# Nanobody variants against a CENP-V/GFA domain protein

The target was a CENP-V/GFA domain-containing protein from Pseudomonadota, possibly one domain of a longer chain.

Target sequence: MKDIRLVGGCACGAVRYQCVAEPALVAHCHCRDCQRASGAAMSTVFAVPRATLHRSGQTRTYATRGDSGNPVLRHFCGECGSPLFSEVAILPELQFIRVASLDDPAKVSPTMHIYCHSAQPWGRPLDGLPQFAKMPG

Starting nanobody (VHH) sequence: EVQLVESGGGLVQAGGSLRLSCAASGFTNPIFSSGWYRQAPGKQRVVVASIYSNGVKIYPDSVKGRFTISRDNAKNTVYLQMNSLKPEDTAVYYCAKYEFTERGLKKHWGQGTQVTVSS

A model of the two together, with the target as the first chain:
Amino acid sequence: MKDIRLVGGCACGAVRYQCVAEPALVAHCHCRDCQRASGAAMSTVFAVPRATLHRSGQTRTYATRGDSGNPVLRHFCGECGSPLFSEVAILPELQFIRVASLDDPAKVSPTMHIYCHSAQPWGRPLDGLPQFAKMPG
Amino acid sequence: EVQLVESGGGLVQAGGSLRLSCAASGFTNPIFSSGWYRQAPGKQRVVVASIYSNGVKIYPDSVKGRFTISRDNAKNTVYLQMNSLKPEDTAVYYCAKYEFTERGLKKHWGQGTQVTVSS
Repeated sequence: MKDIRLVGGCACGAVRYQCVAEPALVAHCHCRDCQRASGAAMSTVFAVPRATLHRSGQTRTYATRGDSGNPVLRHFCGECGSPLFSEVAILPELQFIRVASLDDPAKVSPTMHIYCHSAQPWGRPLDGLPQFAKMPG
Repeated sequence: EVQLVESGGGLVQAGGSLRLSCAASGFTNPIFSSGWYRQAPGKQRVVVASIYSNGVKIYPDSVKGRFTISRDNAKNTVYLQMNSLKPEDTAVYYCAKYEFTERGLKKHWGQGTQVTVSS
């Protein structure tokens, strides 16, 4: 695996980011927090080391807890509402980023579905990727 | 019951090397990641190496190039090779593993092993 250059931002351009990293995880997350945060059946995310992320513009934040009860800090653009980042307290070295915020989302490929226990009946995956009730094993 | 048992710590001169091992038992669910943390007296426990299920390894700048994490899945063991050791590396080193449980991600700690680097 090798580092790739990942560039993205919010819909209006007020928040931009870039990083050069090999993602530690690229996944479709079906947890209820991801459903609410995306407004969709799931949210596709990738994770990189926080230290590799360079960003400009201000985000607004919302502190919550994920399905596991662990603290999560979500970042979104205050101007256009685009959800962008999440910081999970139990994984302090990682930054989770919404794949949909990438300028070229095809640069990453999800390898799994996580938190499928929380998936809605009408939103279950049919793509043949591994499915985990919570997190992969 | 989950157990993580660290070994390989000790006293070493600056410039020397140590290899830490972390033997794991009692896991009934898959592991997302394994890592090594260290805690110097009076300071917070900080990560010095992580390895994720896809094989990605992450190091802070303070140890990059000197420390290497690896694993042997057949032995349920994770290792930390520490080279070019400095007195500031002196700390208790802890193994951590993140287990995927029914209730979510759960972090497990070992008891720690002392590493002392003399000048």

The site on the target was built mostly from loops. It included the stretch from Ile90 to Leu94, largely nonpolar apart from Glu93, along with strand residues Ala24, Leu25 and Pro49, and Phe132 near the C-terminus.

Every structure and verdict here came from computation, and no affinity was measured. Each step made two mutations in the nanobody and was compared with the parent sequence, the best design up to that point.

## Step 1: Positions 100 and 105

CDR3 received glutamine in place of Phe100 and methionine in place of Leu105. Phe100 had rested on target Met135, while Leu105 only grazed the target around Ile90 and Tyr115. Checked in silico, the pair looked like a severe downgrade. The variant could not be placed reliably on the target, so any explanation was tentative, but polar glutamine probably made a poor substitute for a nonpolar ring.

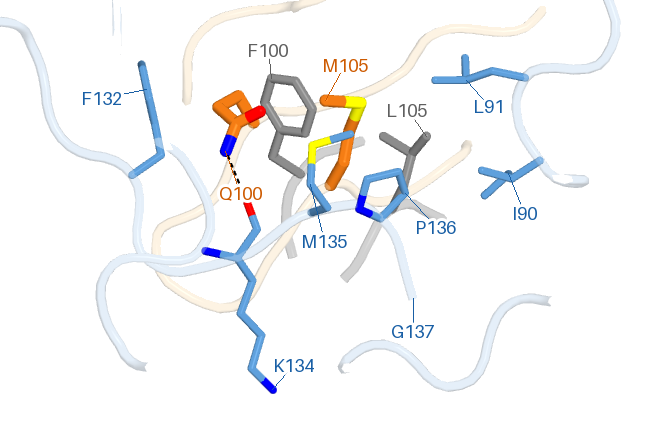
Glutamine in place of Phe100 and methionine in place of Leu105, with old side chains gray, new ones orange and target residues, including Ile90, Leu91 and Met135, blue. Dashes in these pictures mark polar contacts in a single prediction; the text follows the consensus of the predictions, so the two can differ.

## Step 2: Positions 100 and 101

Next came tyrosine in place of Phe100, the partner of target Met135, and glutamine in place of Thr101, which had brushed target Lys134. The model indicated impaired binding. No dependable complex emerged. Since tyrosine kept the ring, either its hydroxyl was unwelcome or the neighbouring glutamine was costly.

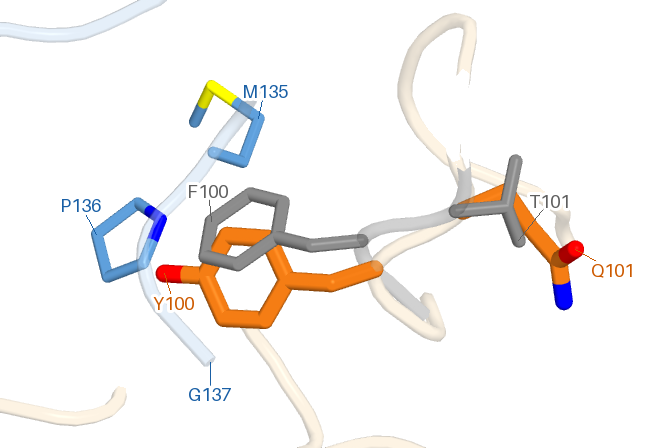
Tyrosine in place of Phe100 and glutamine in place of Thr101, with target Met135, Pro136 and Gly137.

## Step 3: Positions 32 and 52

This step put leucine in place of Phe32 in CDR1 and glutamine in place of Tyr52 in CDR2. Phe32 had lain against target Leu25 and Leu91; Tyr52 had covered target Ala24 and Leu94 and hydrogen-bonded to Glu93. The variant was expected to bind less avidly than the parent sequence. Its position on the target was uncertain, perhaps because two rings left nonpolar surfaces at once.

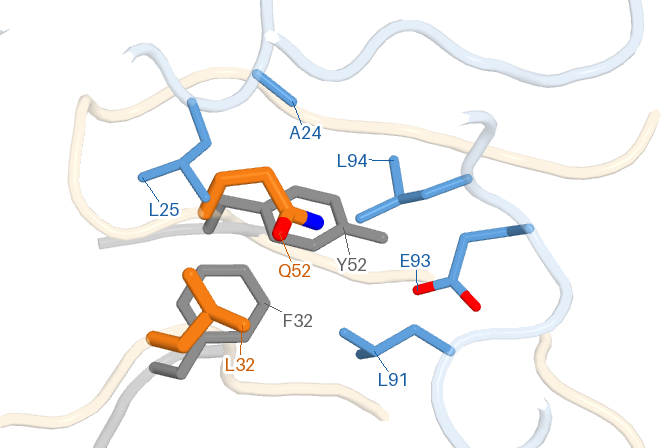
Leucine in place of Phe32 and glutamine in place of Tyr52, with target Leu25, Leu91 and Glu93.

## Step 4: Positions 101 and 102

Tyrosine in place of Thr101 and aspartate in place of Glu102 altered two CDR3 residues that scarcely reached target Lys134. In silico, this looked like a downgrade. The binding geometry was unresolved, and such faint original contacts did not explain the loss.

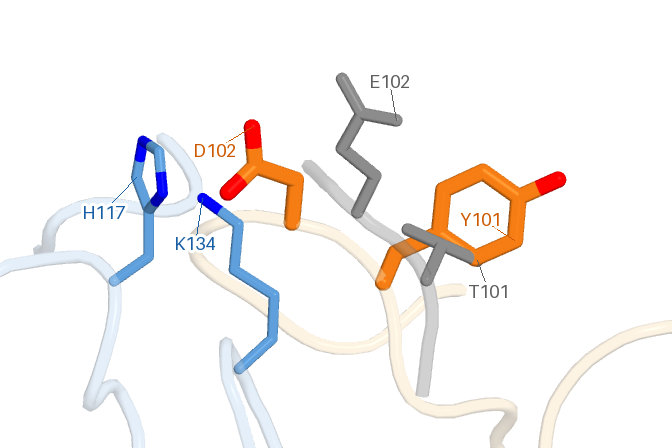
Tyrosine in place of Thr101 and aspartate in place of Glu102, overlaid on the parent pose with target His117 and Lys134.

## Step 5: Positions 32 and 52

Methionine in place of Phe32 and valine in place of Tyr52 removed the rings lying on target Ala24, Leu25, Leu91 and Leu94. Modelled binding was badly impaired, with no trustworthy structure to inspect. Both replacements were nonpolar, suggesting that at least one position needed a particular shape as well as hydrophobicity.

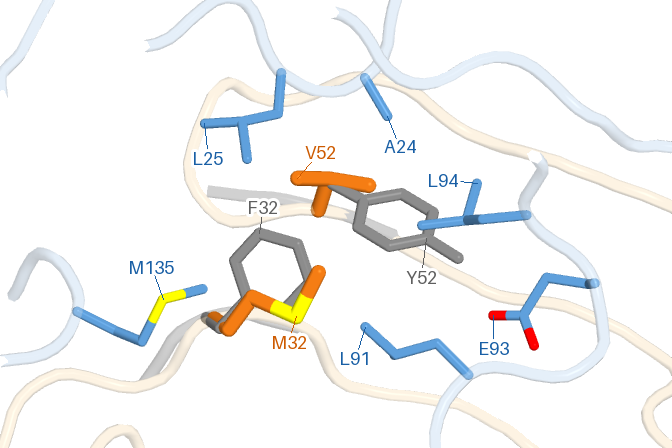
Methionine in place of Phe32 and valine in place of Tyr52, overlaid on the parent pose with target Ala24, Leu25, Leu91 and Leu94.

## Step 6: Positions 56 and 100

The variant carried isoleucine in place of Val56, which had sat against target Glu22 and Ala24, and glutamate in place of Phe100, beside target Met135. It was predicted to bind far less avidly than the parent sequence and found no clear orientation. Isoleucine added only one carbon, so exchanging a ring for a charge seemed the likelier cause.

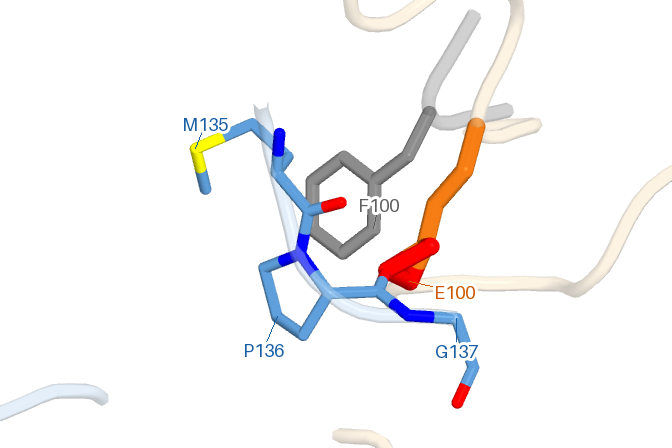
Glutamate in place of Phe100, with target Met135, Pro136 and Gly137.

## Step 7: Positions 50 and 52

Arginine in place of Ser50 and threonine in place of Tyr52 changed both hydrogen-bond partners of target Glu93. The computational check pointed to a large downgrade. Arginine could in principle pair with glutamate, but no reliable complex supported that. It may have been too bulky, or threonine too small to replace the ring.

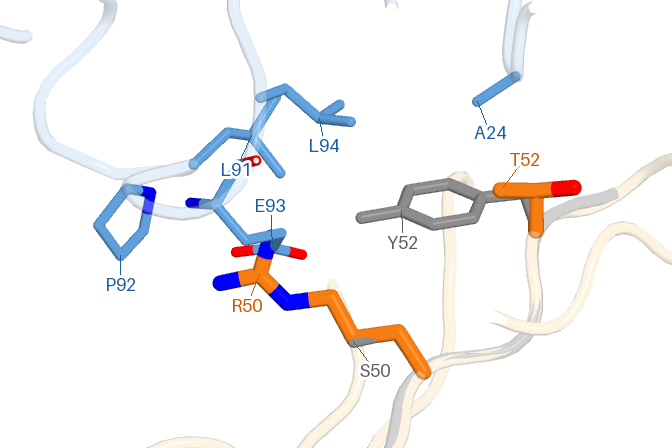
Arginine in place of Ser50 and threonine in place of Tyr52, overlaid on the parent pose with target Ala24, Glu93 and Leu94.

## Step 8: Positions 52 and 102

Phenylalanine in place of Tyr52 removed the hydroxyl from a partner of target Glu93, and glycine in place of Glu102 removed a side chain skimming target Lys134. The model reported essentially unaltered binding, and the parent sequence stayed. Phe52 lost the hydrogen bond but lay against target Ala24, Glu93 and Leu94, while binder Ser50 gained packing on Glu93. Gly102 remained peripheral. The ring apparently mattered more than its hydroxyl.

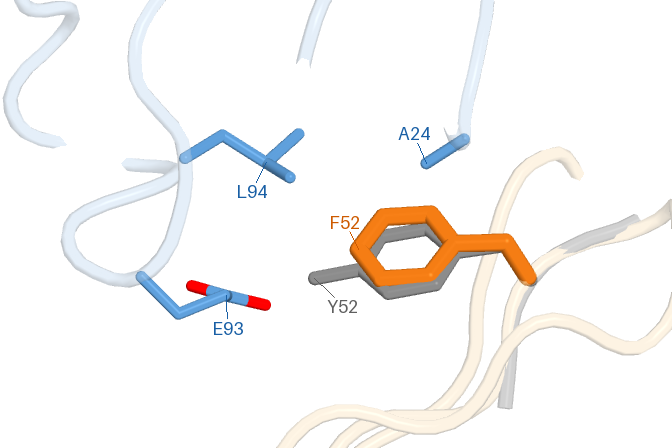
Phenylalanine in place of Tyr52, with target Ala24, Glu93 and Leu94.

## Step 9: Positions 56 and 105

Glutamate went in place of Val56, which had contacted target Glu22 and Ala24, and phenylalanine in place of the loosely engaged Leu105. This binder was expected to hold the target much less avidly than the parent sequence. Its placement was unreliable, though repulsion from target Glu22 or crowding by the new ring was plausible.

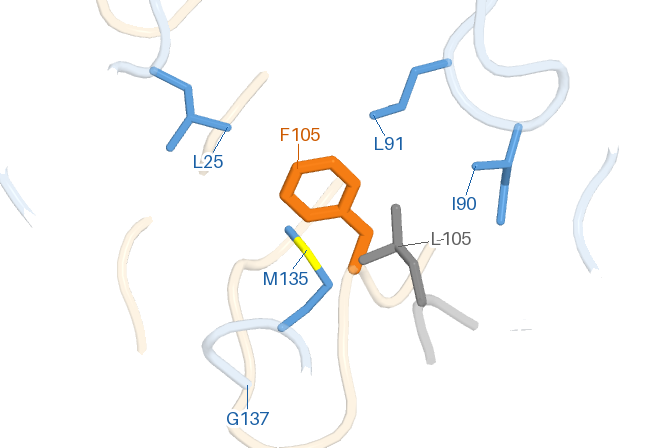
Phenylalanine in place of Leu105, with target Leu25, Ile90, Leu91 and Met135.

## Step 10: Positions 52 and 100

Methionine in place of Tyr52 and leucine in place of Phe100 changed the residues covering target Ala24, Leu94 and Met135. Checked in silico, they looked like a major downgrade. No convincing arrangement appeared; flexible aliphatic chains probably could not reproduce the flat aromatic surface at one or both positions.

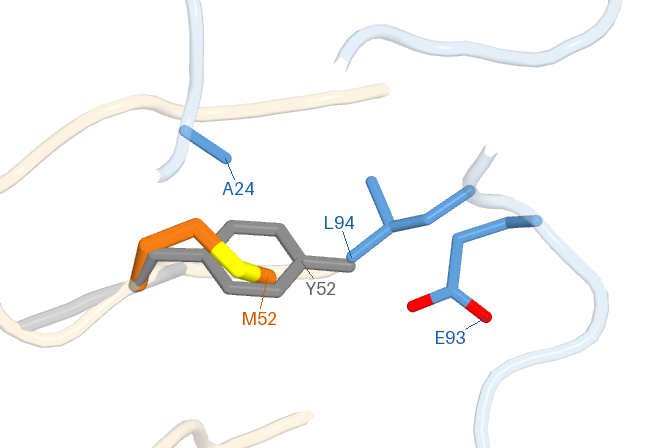
Methionine in place of Tyr52, overlaid on the parent pose with target Ala24, Glu93 and Leu94.

## Step 11: Positions 53 and 98

This step put methionine in place of Ser53, which had no consistent partner, and phenylalanine in place of Tyr98, which had leaned on target Ile90 and Leu91 and hydrogen-bonded to the Ile90 backbone. The model indicated greatly improved binding, and both mutations entered the parent sequence.

Met53 reached target Phe132, and Phe98 kept the packing without the hydrogen bond. Methionine often sits well against aromatic rings, and shedding a hydroxyl may have made position 98 easier to bury. Either could have supplied the gain.

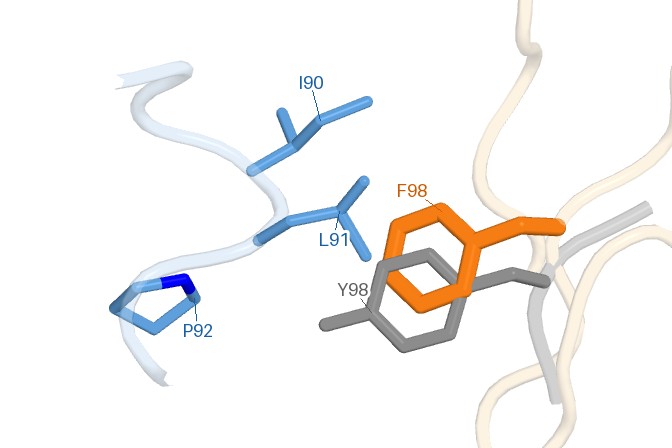
Phenylalanine in place of Tyr98, with target Ile90, Leu91 and Pro92.

## Step 12: Positions 56 and 103

Methionine in place of Val56 came with tyrosine in place of Arg103. The valine had rested on target Glu22 and Ala24, and the arginine had grazed target Asp67 and Ser68. The variant was predicted to bind far less avidly than the parent sequence.

Met56 kept target Ala24 but traded Glu22 for Pro49, and binder Asn54 lost its hydrogen bond to the Ala24 backbone. Tyr103 made only glancing contacts, so the longer methionine may have nudged CDR2 out of place.

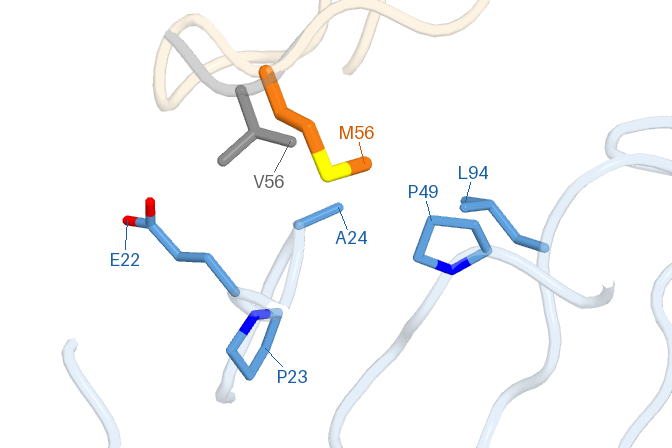
Methionine in place of Val56, with target Glu22, Ala24 and Pro49.

## Step 13: Positions 102 and 107

Methionine in place of Glu102 and isoleucine in place of Lys107 removed two CDR3 charges. In this parent, Glu102 had lightly touched target His117, Ala133 and Lys134, and Lys107 had brushed target Ile90. In silico, the pair looked like a steep downgrade. There was no dependable structure, and those slight contacts did not account for the drop.

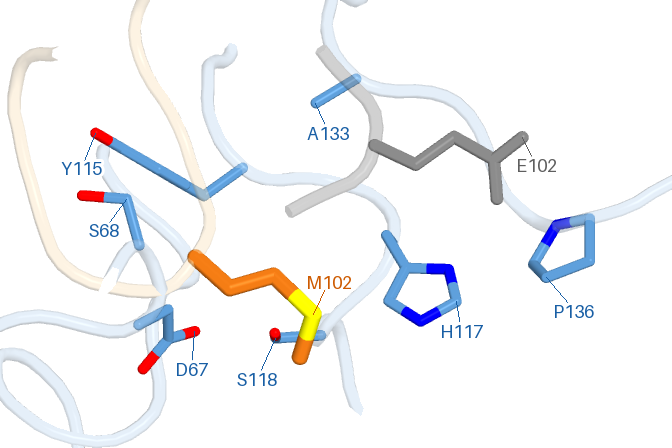
Methionine in place of Glu102, overlaid on the parent pose with target Tyr115, His117 and Ala133.

## Step 14: Positions 30 and 58

Tryptophan went in place of Pro30, which had lain against target Phe132, and asparagine in place of Ile58, which had contacted target Pro49 and Glu93. The model returned impaired binding. Trp30 found no stable partner, and Asn58 kept only Pro49. Compact nonpolar residues seemed to fit better, although the two losses could not be weighed separately.

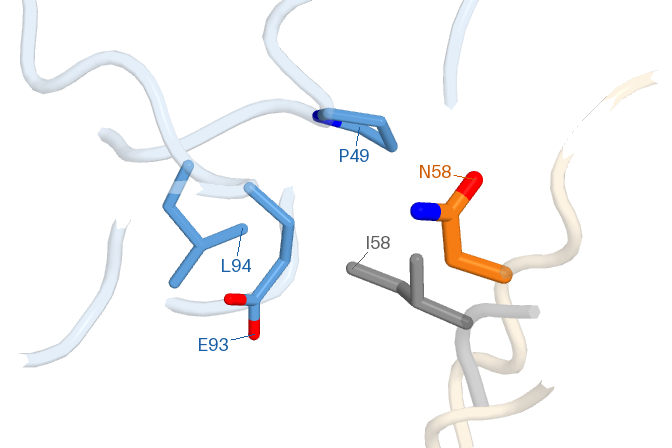
Asparagine in place of Ile58, with target Pro49, Glu93 and Leu94.

## Step 15: Positions 52 and 98

Phenylalanine in place of Tyr52 was paired with alanine in place of Phe98. Tyr52 had still covered target Ala24 and Leu94 and bonded to Glu93, while Phe98 had sat on target Ile90 and Leu91. This binder was expected to bind far more avidly than the parent sequence, and replaced it.

Ala98 made no lasting contact, yet binder Val47, Ser50 and Phe52 all gained packing on target Glu93, and binder Phe100 reached target Met112. Phe52 had been part of a neutral pair in step 8, so removing bulk at 98 may have let the nanobody settle closer, though neither mutation was tested alone.

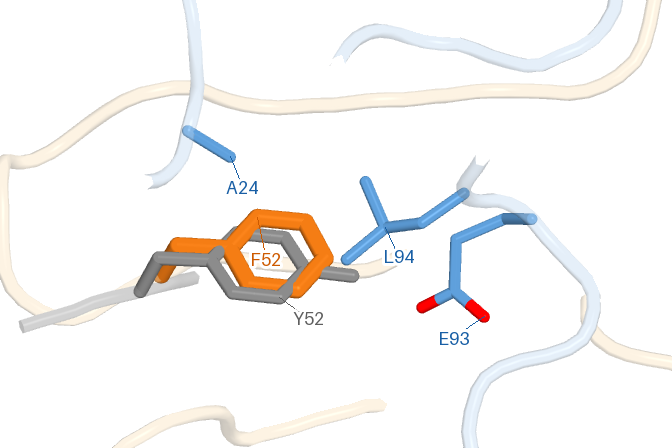
Phenylalanine in place of Tyr52, beside target Ala24, Glu93 and Leu94.

## Step 16: Positions 52 and 106

Tyrosine in place of Phe52 restored a hydroxyl to the ring lying on target Ala24, Glu93 and Leu94, while alanine in place of Lys106 trimmed a residue with no regular partner. Checked computationally, this looked like a downgrade.

The hydrogen bond to target Glu93 returned, and CDR3 gained backbone bonds to target Ser68 and Tyr115, but binder Val47 and Ser50 lost their packing on Glu93. A snug fit there may have been worth more than the added bonds, unless losing the lysine was responsible.

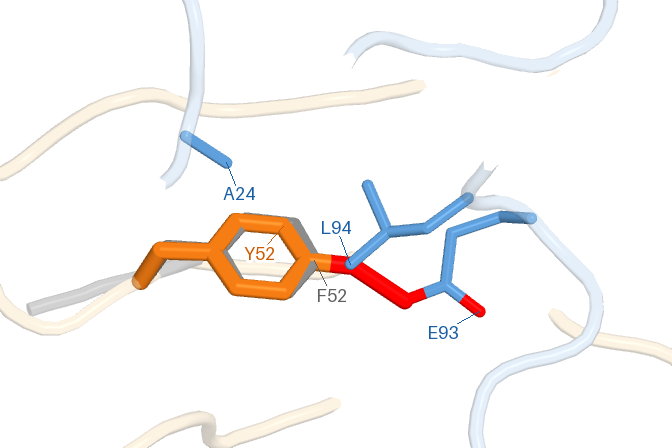
Tyrosine in place of Phe52, with target Ala24, Glu93 and Leu94.

## Step 17: Positions 52 and 53

Histidine went in place of Phe52, on that same target patch, and aspartate in place of Met53, which by then only grazed target Met112. Modelled binding was severely impaired.

His52 kept the packing and hydrogen-bonded to target Glu93, while Asp53 hardly reached target Gly137. Despite some new contacts elsewhere, binder Pro30, Val47 and Phe100 came away from target Phe132, Glu93 and Met112, respectively. The added polarity probably suited this largely nonpolar surface poorly.

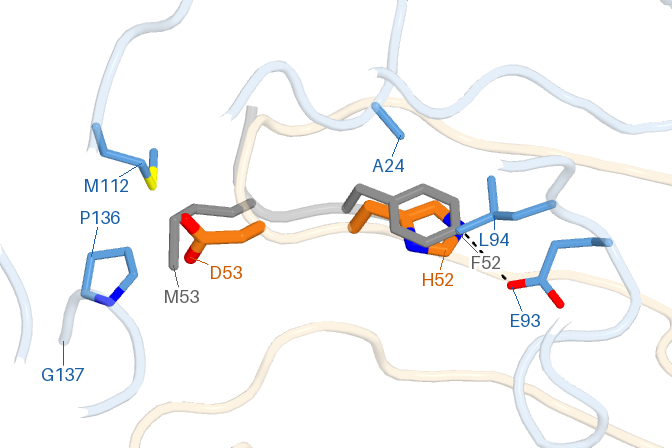
Histidine in place of Phe52 and aspartate in place of Met53, with target Glu93, Met112 and Gly137.

## Step 18: Positions 32 and 98

Leucine went in place of Phe32, which had covered target Leu25, Leu91 and Leu94, and valine in place of the disengaged Ala98. The variant was predicted to bind more avidly than the parent sequence, and both mutations were kept.

Leu32 only brushed the target, but Val98 met target Ile90. Binder Tyr37, Phe52 and Leu105 gained packing on target Pro92, Leu91 and Tyr115, respectively, though binder Asn54 lost its bond to target Ala24. Redistributing bulk seemed to improve the overall fit. Leu32 had also appeared in step 3, suggesting that the loss there came from Gln52 or the different background.

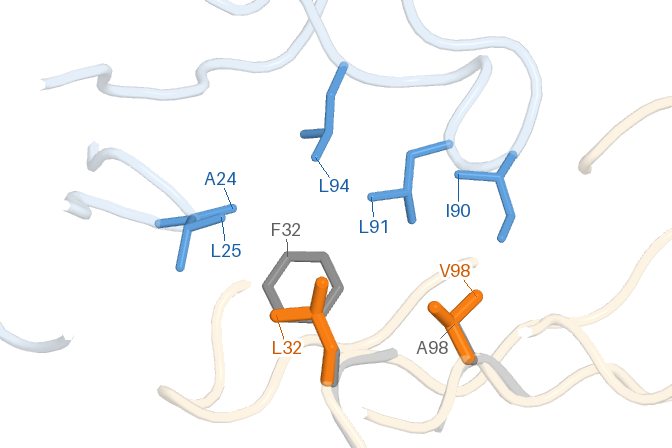
Leucine in place of Phe32 and valine in place of Ala98, with target Leu25, Ile90 and Leu91.

## The design and its interface

The step 18 variant was the best overall, with predicted binding far better than the start. It differed by Leu32, Phe52, Met53 and Val98.

Final sequence: EVQLVESGGGLVQAGGSLRLSCAASGFTNPILSSGWYRQAPGKQRVVVASIFMNGVKIYPDSVKGRFTISRDNAKNTVYLQMNSLKPEDTAVYYCAKVEFTERGLKKHWGQGTQVTVSS

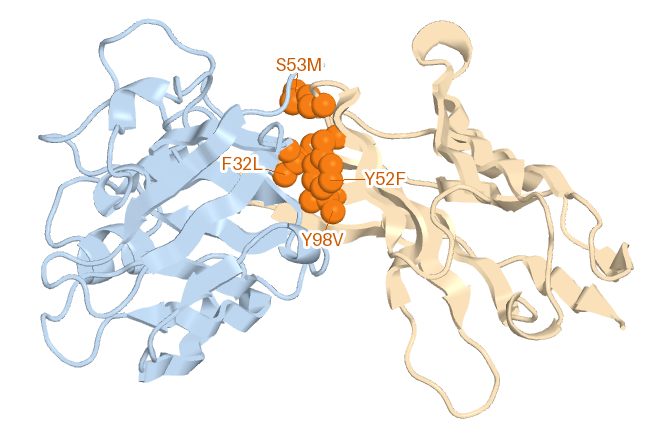
The whole final complex, with the target pale blue, the binder pale orange and side chains that differ from the start as orange spheres.

The predictions favored a binder that fitted closely around the target's Ile90 to Leu94 stretch and Ala24, although paired mutations left each positional preference an inference. They favored an aromatic ring at binder position 52, preferably phenylalanine, with small Ser50 hydrogen-bonding to target Glu93. Binder Asn54 held the target backbone at Pro23, compact nonpolar Val56 and Ile58 extended the patch, and framework Tyr37 and Val47 added packing.

Elsewhere in the binder, they favored modest aliphatic residues at 32 and 98 in combination, proline at 30, and phenylalanine at 100, which finally rested on target Ile114 and Phe132. Methionine at 53 stayed, though without a firm final contact. The CDR3 backbone bonded to target Asn70, Tyr115 and His117, and binder Lys107 to the backbone of target Ile90.

The changes to avoid, by these predictions, were losing the ring at 52, replacing Phe100, lengthening or charging position 56, and making 52 and 53 polar together. Close nonpolar fit generally fared better than an extra side-chain hydrogen bond.